# Binder substitutions at the helical face and N-terminal strand of a RepL domain protein

An arginine in a loop near the target's N terminus marks this site, with a binder hairpin gathered around it. The target is a plasmid replication protein RepL domain-containing protein from Pseudomonas, and its partner is a 90-residue minibinder.

Target sequence: MNIENRRYIKLPTSDKALEALCKVALTKHSAHTLLIKLCTAADKTETGLHVVYTDKAEIMKWMDCTSENVRRCMNVLIEQKLIAVEHNKAHGMMWIEVKFLNL

Starting binder sequence: GPRETLKKLFKELENQDEVTATIPVSEGIMYEYIREILIYIYQNKKAAKPGENPKYDLYILEKEDGIVPVILEITLSDGIVKTLIIEFEL

Predicted starting complex, target first:
């Protein structure tokens, strides 16, 4: 497999990252799934941040779940400081920084 | 399921330096496999004795021709590298 010419994401496997994953899974399995989906969807910015630009409807589709369940999953990740969310209310979109990817 | 399949693949990896598998699955099941790989890494790091601290590098590659490769490289303390390559066919 030649990865030199192929886009990829390296998941963090530090002790800190693995402990964070365990804590999320113990709190809510669907939040753990959402975190991994955000990791694979993220684009790296020129300042080294990992960002997803999306709306709630798309996340509902990813997770095949209700708006309320998306909110609960997002809150678990926010409370554990694994993501940060900035809303673009003019367009109903969110900038989601995946802080987990820099652990 | 993913847990049982990964158990077999990791057992094969004990006896050779590289294991490759092609697994046709839905996108949702692919994410379950990724979760189980991370659990495997976590459990093995917790169980590791002093002097048995492998390095784990996990990569998810972009989808190409309906395939998403996930690569786990395990570098053992003696420098031997073991590689698991799973090609998810979505």
């Amino acid at each position: 497999m030649n990865i030199e010419n192929r886009r990829y994401i390296k998941l963090p496997t530090s002790d800190k990252a693995l402990e964070a994953l365990c804590k999320v899974a113990l709190t809510k399995h669907s939040a753990h799934t959402l975190l991994i989906k955000l990791c694979t969807a993220a684009d790296k910015t020129e300042t080294g941040l990992h960002v997803v630009y999306t709306d709630k409807a798309e996340i509902m589709k990813w997770m095949d779940c209700t708006s309320e369940n998306v909110r609960r999953c997002m809150n678990v990740l926010i409370e554990q400081k694994l993501i940060a969310v900035e809303h673009n209310k003019a367009h109903g979109m969110m900038w989601i920084e995946v802080k987990f990817l820099n652990l | 399921g993913p847990r049982e399949t990964l158990k077999k693949l990791f057992k094969e990896l004990e006896n050779q330096d590289e294991v490759t598998a092609t697994i046709p699955v839905s996108e949702g099941i692919m994410y379950e496999y990724i979760r189980e790989i991370l659990i495997y890494i976590y459990q093995n790091k917790k169980a590791a004795k002093p002097g048995e601290n492998p390095k784990y590098d996990l990569y998810i590659l972009e989808k190409e021709d309906g395939i998403v490769p996930v690569i786990l490289e395990i570098t053992l303390s003696d420098g031997i590298v073991k590689t698991l390559i799973i090609e998810f066919e979505l």

In the starting design, binder strand 2 pairs with the target strand just beyond that arginine, R6, while binder helix 2 lies across the target's helices. All structures and effects described here are predictions from a model, and none has been checked by experiment. Each trial makes one substitution in the current lead, initially the starting design, and only a substitution that ranks higher is carried forward.

## The paired strand and its surroundings

Trial 1 makes Y59E in binder strand 2, where the tyrosine rests against target Y8 and K10. The variant ranks lower. Glutamate still touches both residues but forms no salt bridge with K10, which suggests that a broad aromatic ring covers this stretch of strand better than a narrow, charged side chain.

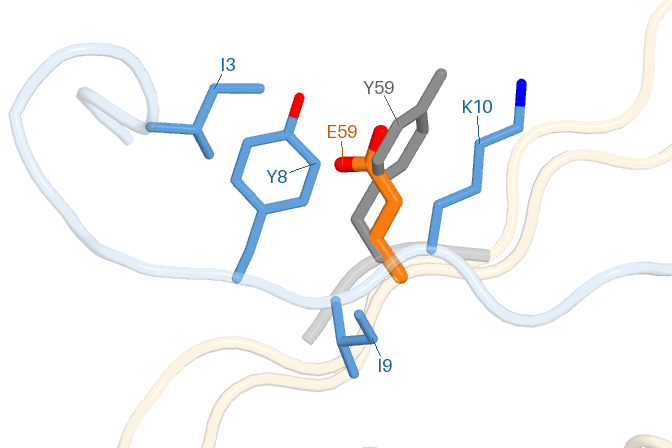
Y59E, with the old side chain in gray, the new one in orange and target I3, Y8, I9 and K10 in blue. Only one of the repeated predictions is pictured each time, with dashes for its possible hydrogen bonds; the text counts only contacts that most of the models share.

Trial 2, Y42M, replaces a helix 2 tyrosine that lies against target L18, E19 and C22. Computed binding is about the same, and the tyrosine stays. Methionine only grazes L18 and C22, so the ring's fuller contact appears to add little here.

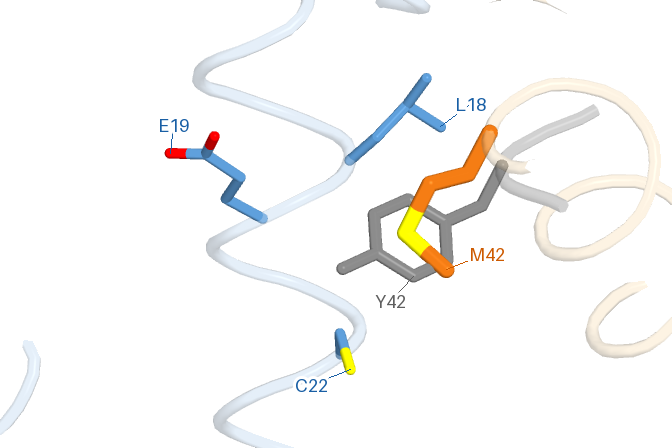
Y42M beside target L18, E19 and C22.

In trial 3, E64I changes a glutamate in the binder's hairpin loop that both packs against target R6 and forms a salt bridge with it. The calculation favors the variant, which becomes the current lead. Isoleucine keeps the packing without the charge pair. An exposed salt bridge often gains little over contact with water, and a nonpolar neighbor may better suit the long arginine side chain.

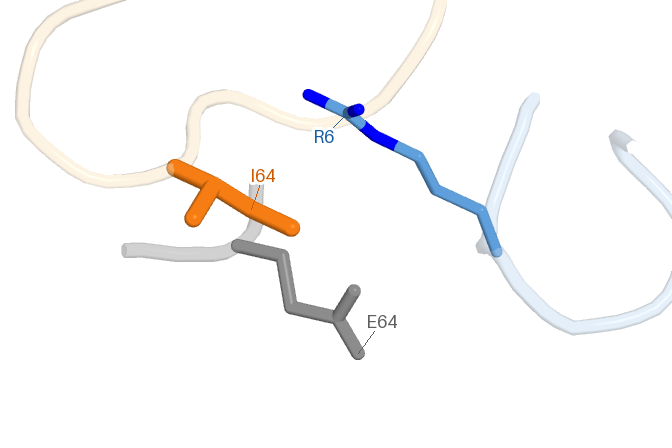
E64I next to target R6.

Trial 4 makes I71L in binder strand 3, where isoleucine contacts target M1. The ranking hardly moves, and the substitution is not kept. Leucine instead brushes target I3; light contacts with this probably mobile chain end seem interchangeable.

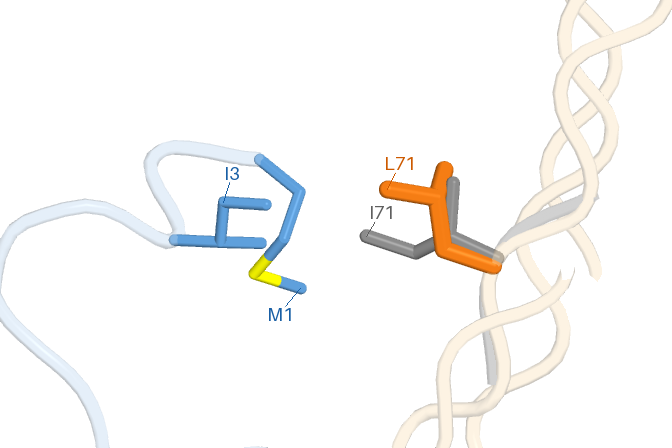
I71L with target M1 and I3.

Trial 5, I67W, alters a strand 3 residue that only skims target R6. The variant ranks about level with the current lead and is set aside. Tryptophan makes the same marginal contact, so its extra bulk probably lies outside the interface.

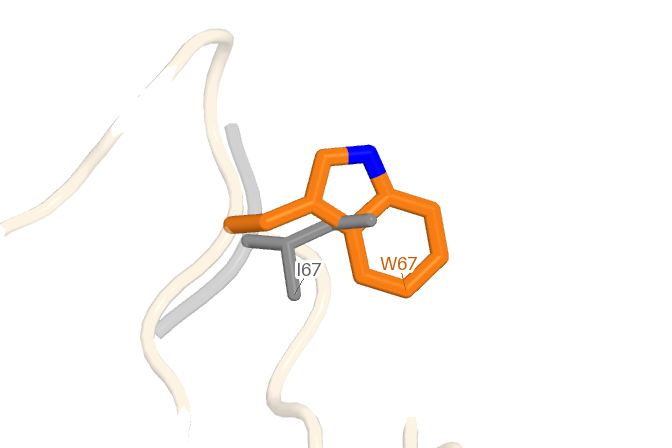
I67W, with no target residue near enough to be drawn.

## The helical face

In trial 6, Y31N replaces a helix 2 tyrosine that spans target T33, I36 and K37. Computed binding goes down. Asparagine reaches only I36, and farther along the helix, binder I41 loses contact with target L18 and binder Y42 with target E19. The large ring plausibly helps seat the whole helix as well as covering its own patch.

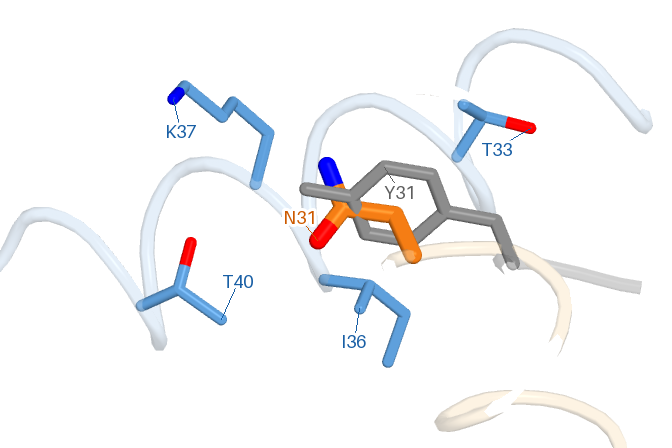
Y31N facing target T33, I36, K37 and T40.

Trial 7 makes L38Q in the middle of helix 2, where leucine touches target L21. The variant is a far better predicted binder and becomes the current lead, carrying E64I with it. Glutamine preserves the L21 contact and adds a hydrogen bond to target H32, while binder Y56 gains packing against target T13. The likely advantage is a match to a mixed surface: the methylene groups serve the leucine, and the amide gives the histidine a polar partner.

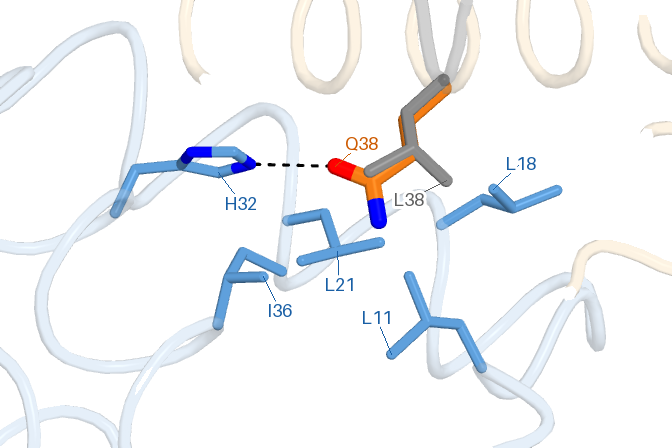
L38Q among target L11, L18, L21, H32 and I36.

## The hairpin loop and the periphery

Trial 8, E62D, shortens a binder loop residue that packs against target R6 and R7, hydrogen-bonds to both through its backbone, and reaches the R7 backbone with its side chain. The calculation shows no clear preference, so glutamate remains. Aspartate keeps the bonds made by the binder backbone and the R7 packing. It loses the R6 packing and the side-chain bond to the R7 backbone, but a new salt bridge with R7 may compensate.

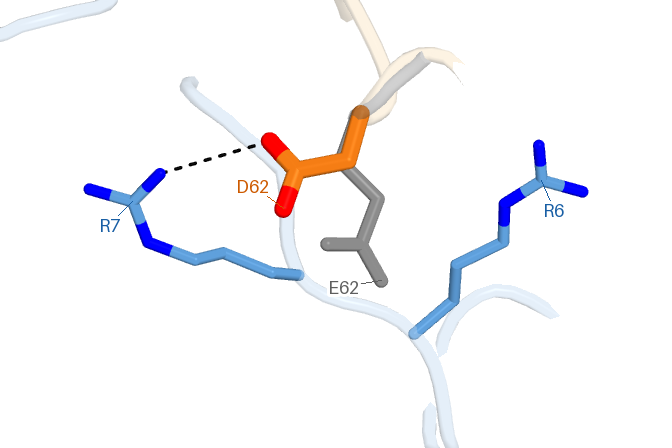
E62D alongside target R6 and R7.

Trial 9 makes I67K at the binder isoleucine that lightly touches target R6. Computed binding is essentially unchanged, and the current lead stands. Lysine also just grazes R6, apparently without bringing the two positive charges close enough to matter.

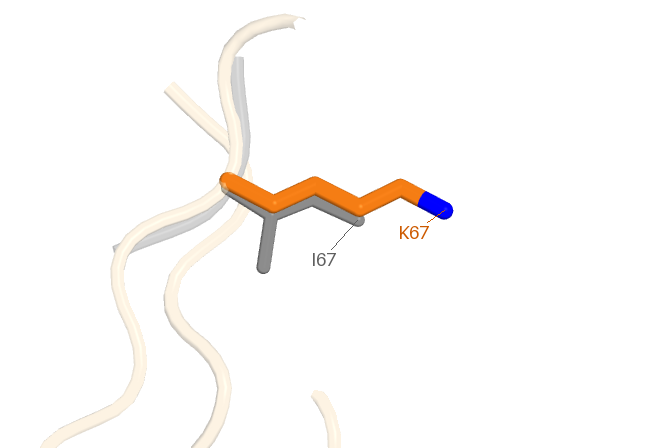
I67K, with no target residue within drawing range.

In trial 10, T22K replaces a strand 1 threonine that has no stable contact with the target. The variant ranks about the same and is not retained. Lysine finds no steady partner either, as expected for a position away from the interface.

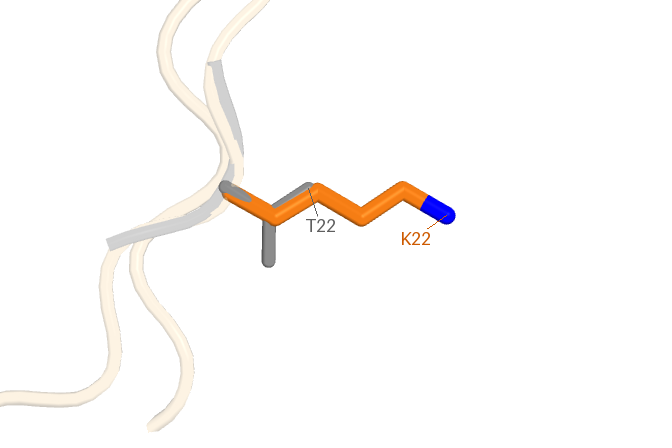
T22K, with no target residue close enough to appear.

## The two ends of the target strand

Trial 11 makes K45H near the end of helix 2. The lysine hydrogen-bonds to the backbone of target T13, forms a salt bridge with D15 and leans on L18. The substitution is disfavored by the calculation. Histidine contacts D15 and L18 and hydrogen-bonds to D15, but the salt bridge and the T13 bond are gone. A shorter, mostly neutral side chain probably cannot serve both polar partners.

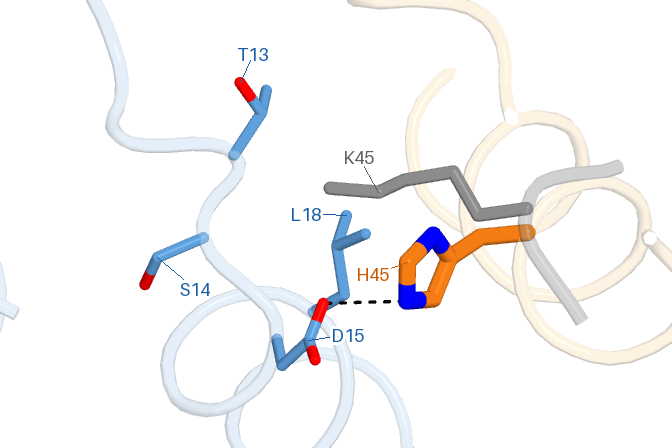
K45H near target T13, S14, D15 and L18.

Trial 12, K45Y, puts tyrosine in place of the same lysine, with its links to target T13, D15 and L18. This variant is a poorer predicted binder than the current lead. Tyrosine packs against D15 and hydrogen-bonds to it, but engages neither T13 nor L18. Both ring substitutions suggest that a hydrogen bond to D15 does not replace a flexible, positively charged group that also reaches the target backbone.

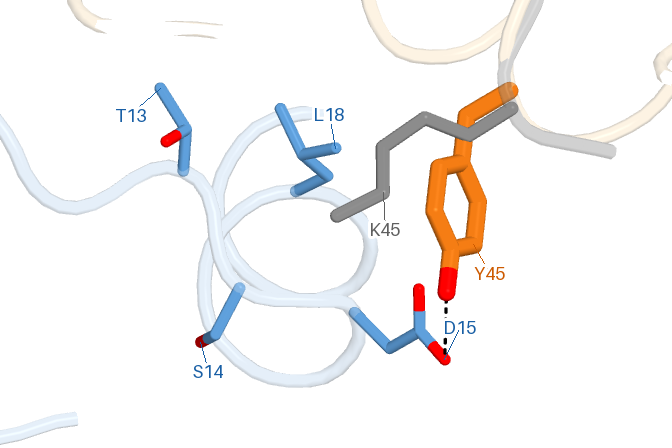
K45Y near target T13, S14, D15 and L18.

In trial 13, E62S replaces the loop glutamate that packs and hydrogen-bonds along target R6 and R7. The variant ranks far lower. The model cannot place this binder reliably, so no new contacts can be described. Since aspartate is tolerated, the position may need a carboxylate, or at least more reach than serine offers, beside the two arginines.

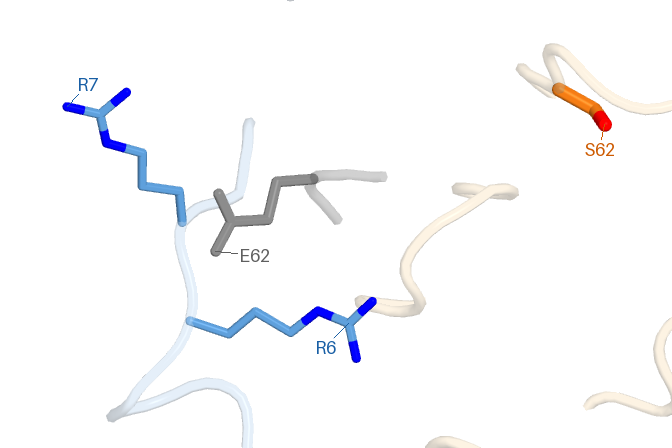
E62S laid onto the earlier design's pose, with target R6 and R7.

Trial 14 makes I67E, again at the strand 3 isoleucine on the fringe of target R6. Computed binding goes down. Glutamate has the same faint contact, but binder E62 loses its backbone hydrogen bond to R6, and binder Y56 and L61 lose packing against target T13 and I3, respectively. Because tryptophan and lysine are tolerated, negative charge is the likelier cause, perhaps unsettling a binder loop that already holds E62 and D65.

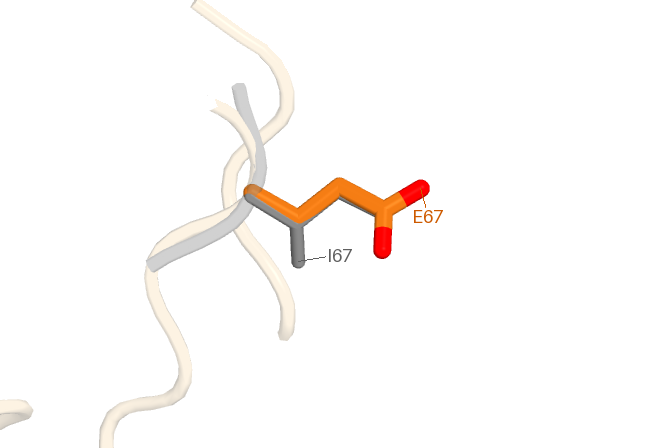
I67E, with no target residue near enough to be shown.

## Helix 2 and the face of the binder sheet

Trial 15, I41V, trims a helix 2 residue that sits against target L18. The two designs rank about equally, and isoleucine is kept. Valine still reaches L18, so the extra carbon appears dispensable.

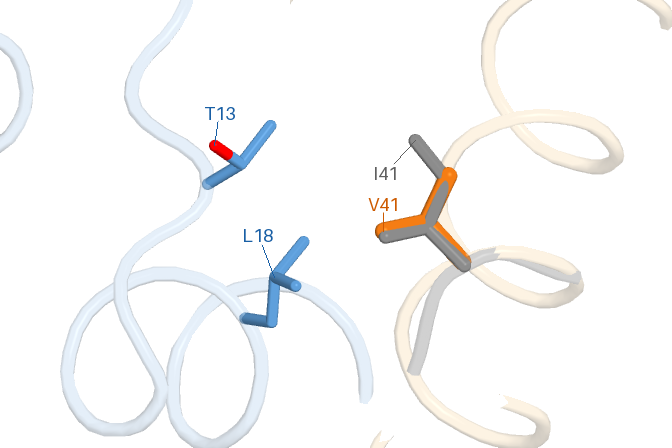
I41V with target T13 and L18.

Trial 16 makes G28A early in helix 2, where glycine has no lasting target contact. The calculation is indifferent, and the current lead is unchanged. Alanine also stays clear of the target, and its greater helix-forming tendency brings no evident benefit.

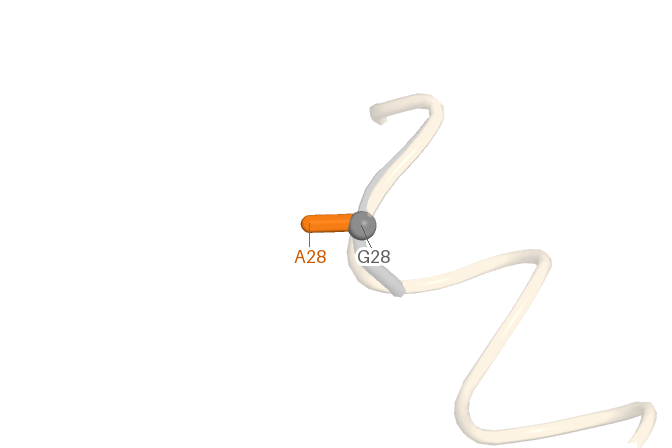
G28A, with no target residue close enough to be drawn.

In trial 17, R35M replaces a helix 2 arginine that lies across target A25, H29 and H32. Computed binding holds roughly steady, so arginine stays. Methionine covers the same residues, although binder K45 loses contact with target L18 and binder P69 with target M1. A long side chain seems to matter more here than a positive charge.

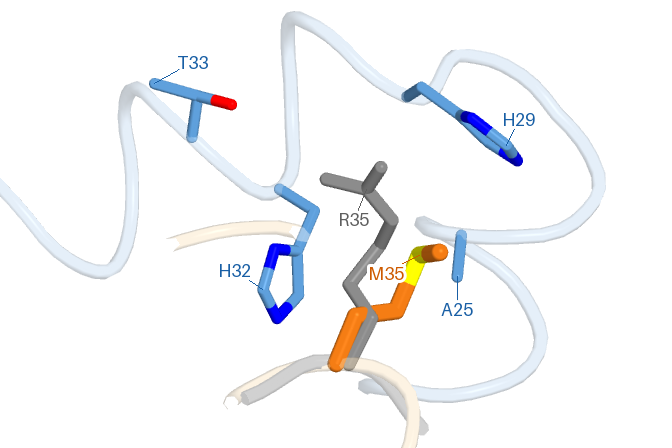
R35M facing target A25, H29, H32 and T33.

Trial 18, L61G, removes a strand 2 side chain that contacts target M1, I3, R6 and Y8. The variant ranks higher and becomes the current lead. Glycine only brushes R6, R7 and Y8, but its neighbors repack: binder P69 gains target I3 and Y8, and binder I71 gains Y8. Both lose target M1, and binder K45 loses target L18. Removing the leucine may let the target's N-terminal segment, especially Y8, settle against strand 3.

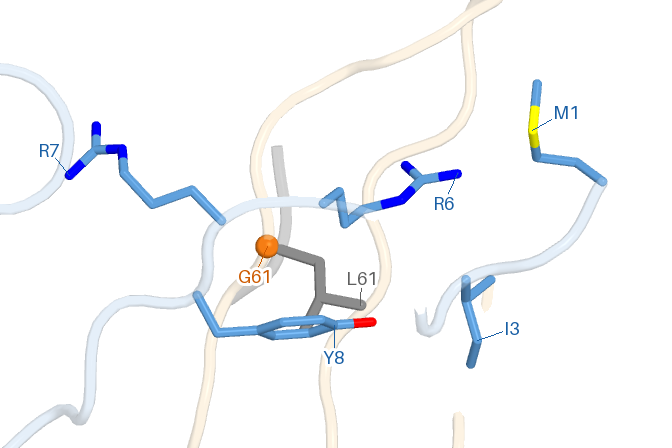
L61G among target M1, I3, R6, R7 and Y8.

Trial 19 makes R35D. In the current lead, this arginine covers target A25, H29 and H32 and also hydrogen-bonds to H29. The calculation strongly disfavors the substitution. Aspartate retains only the H32 contact. Given that uncharged methionine is tolerated in an earlier lead, the likely problems are short reach and the cost of placing a carboxylate on this patch.

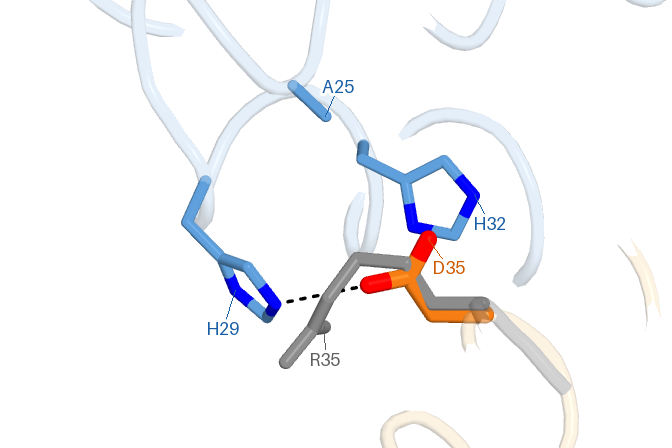
R35D facing target A25, H29 and H32.

## The interface as a whole

The best design is the trial 18 variant, which carries L38Q, L61G and E64I. It ranks far higher than the starting design, and its interface is predicted with confidence.

Final binder sequence: GPRETLKKLFKELENQDEVTATIPVSEGIMYEYIREIQIYIYQNKKAAKPGENPKYDLYIGEKIDGIVPVILEITLSDGIVKTLIIEFEL

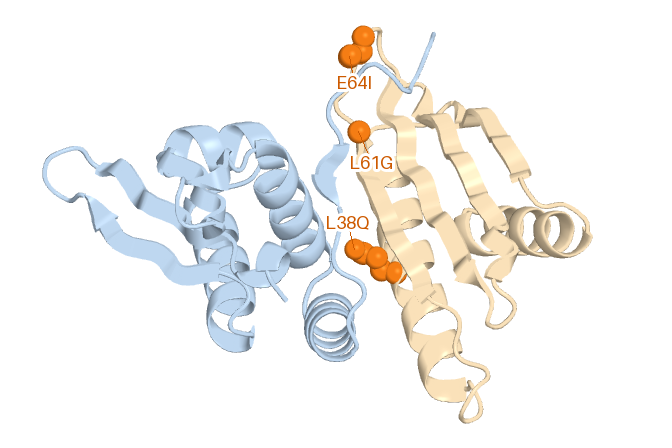
The final complex, with the target in pale blue, the binder in pale orange and the side chains that differ from the start as orange spheres.

The predictions favor a binder that pairs a strand with the target backbone at R7, I9 and L11, through binder positions 62, 60 and 58, and lays a helix across the adjacent helical face. On that helix, they favor a large aromatic residue at 31, a long side chain such as arginine or methionine at 35, glutamine at 38 to meet target L21 and H32, and lysine at 45 to link target T13 and D15. Along the strand and loop, they favor tyrosine at 59, glycine at 61 to leave room near target Y8, an acidic residue at 62, and isoleucine over glutamate at 64 beside target R6.

Binder positions 22, 28, 41, 42 and 71 each tolerate the one alternative tried. By these predictions, the choices most to be avoided are aspartate at 35 and serine at 62, followed by asparagine at 31, histidine or tyrosine at 45, and glutamate at 59 or 67. A basic target residue nearby is not enough to make an acidic side chain favorable.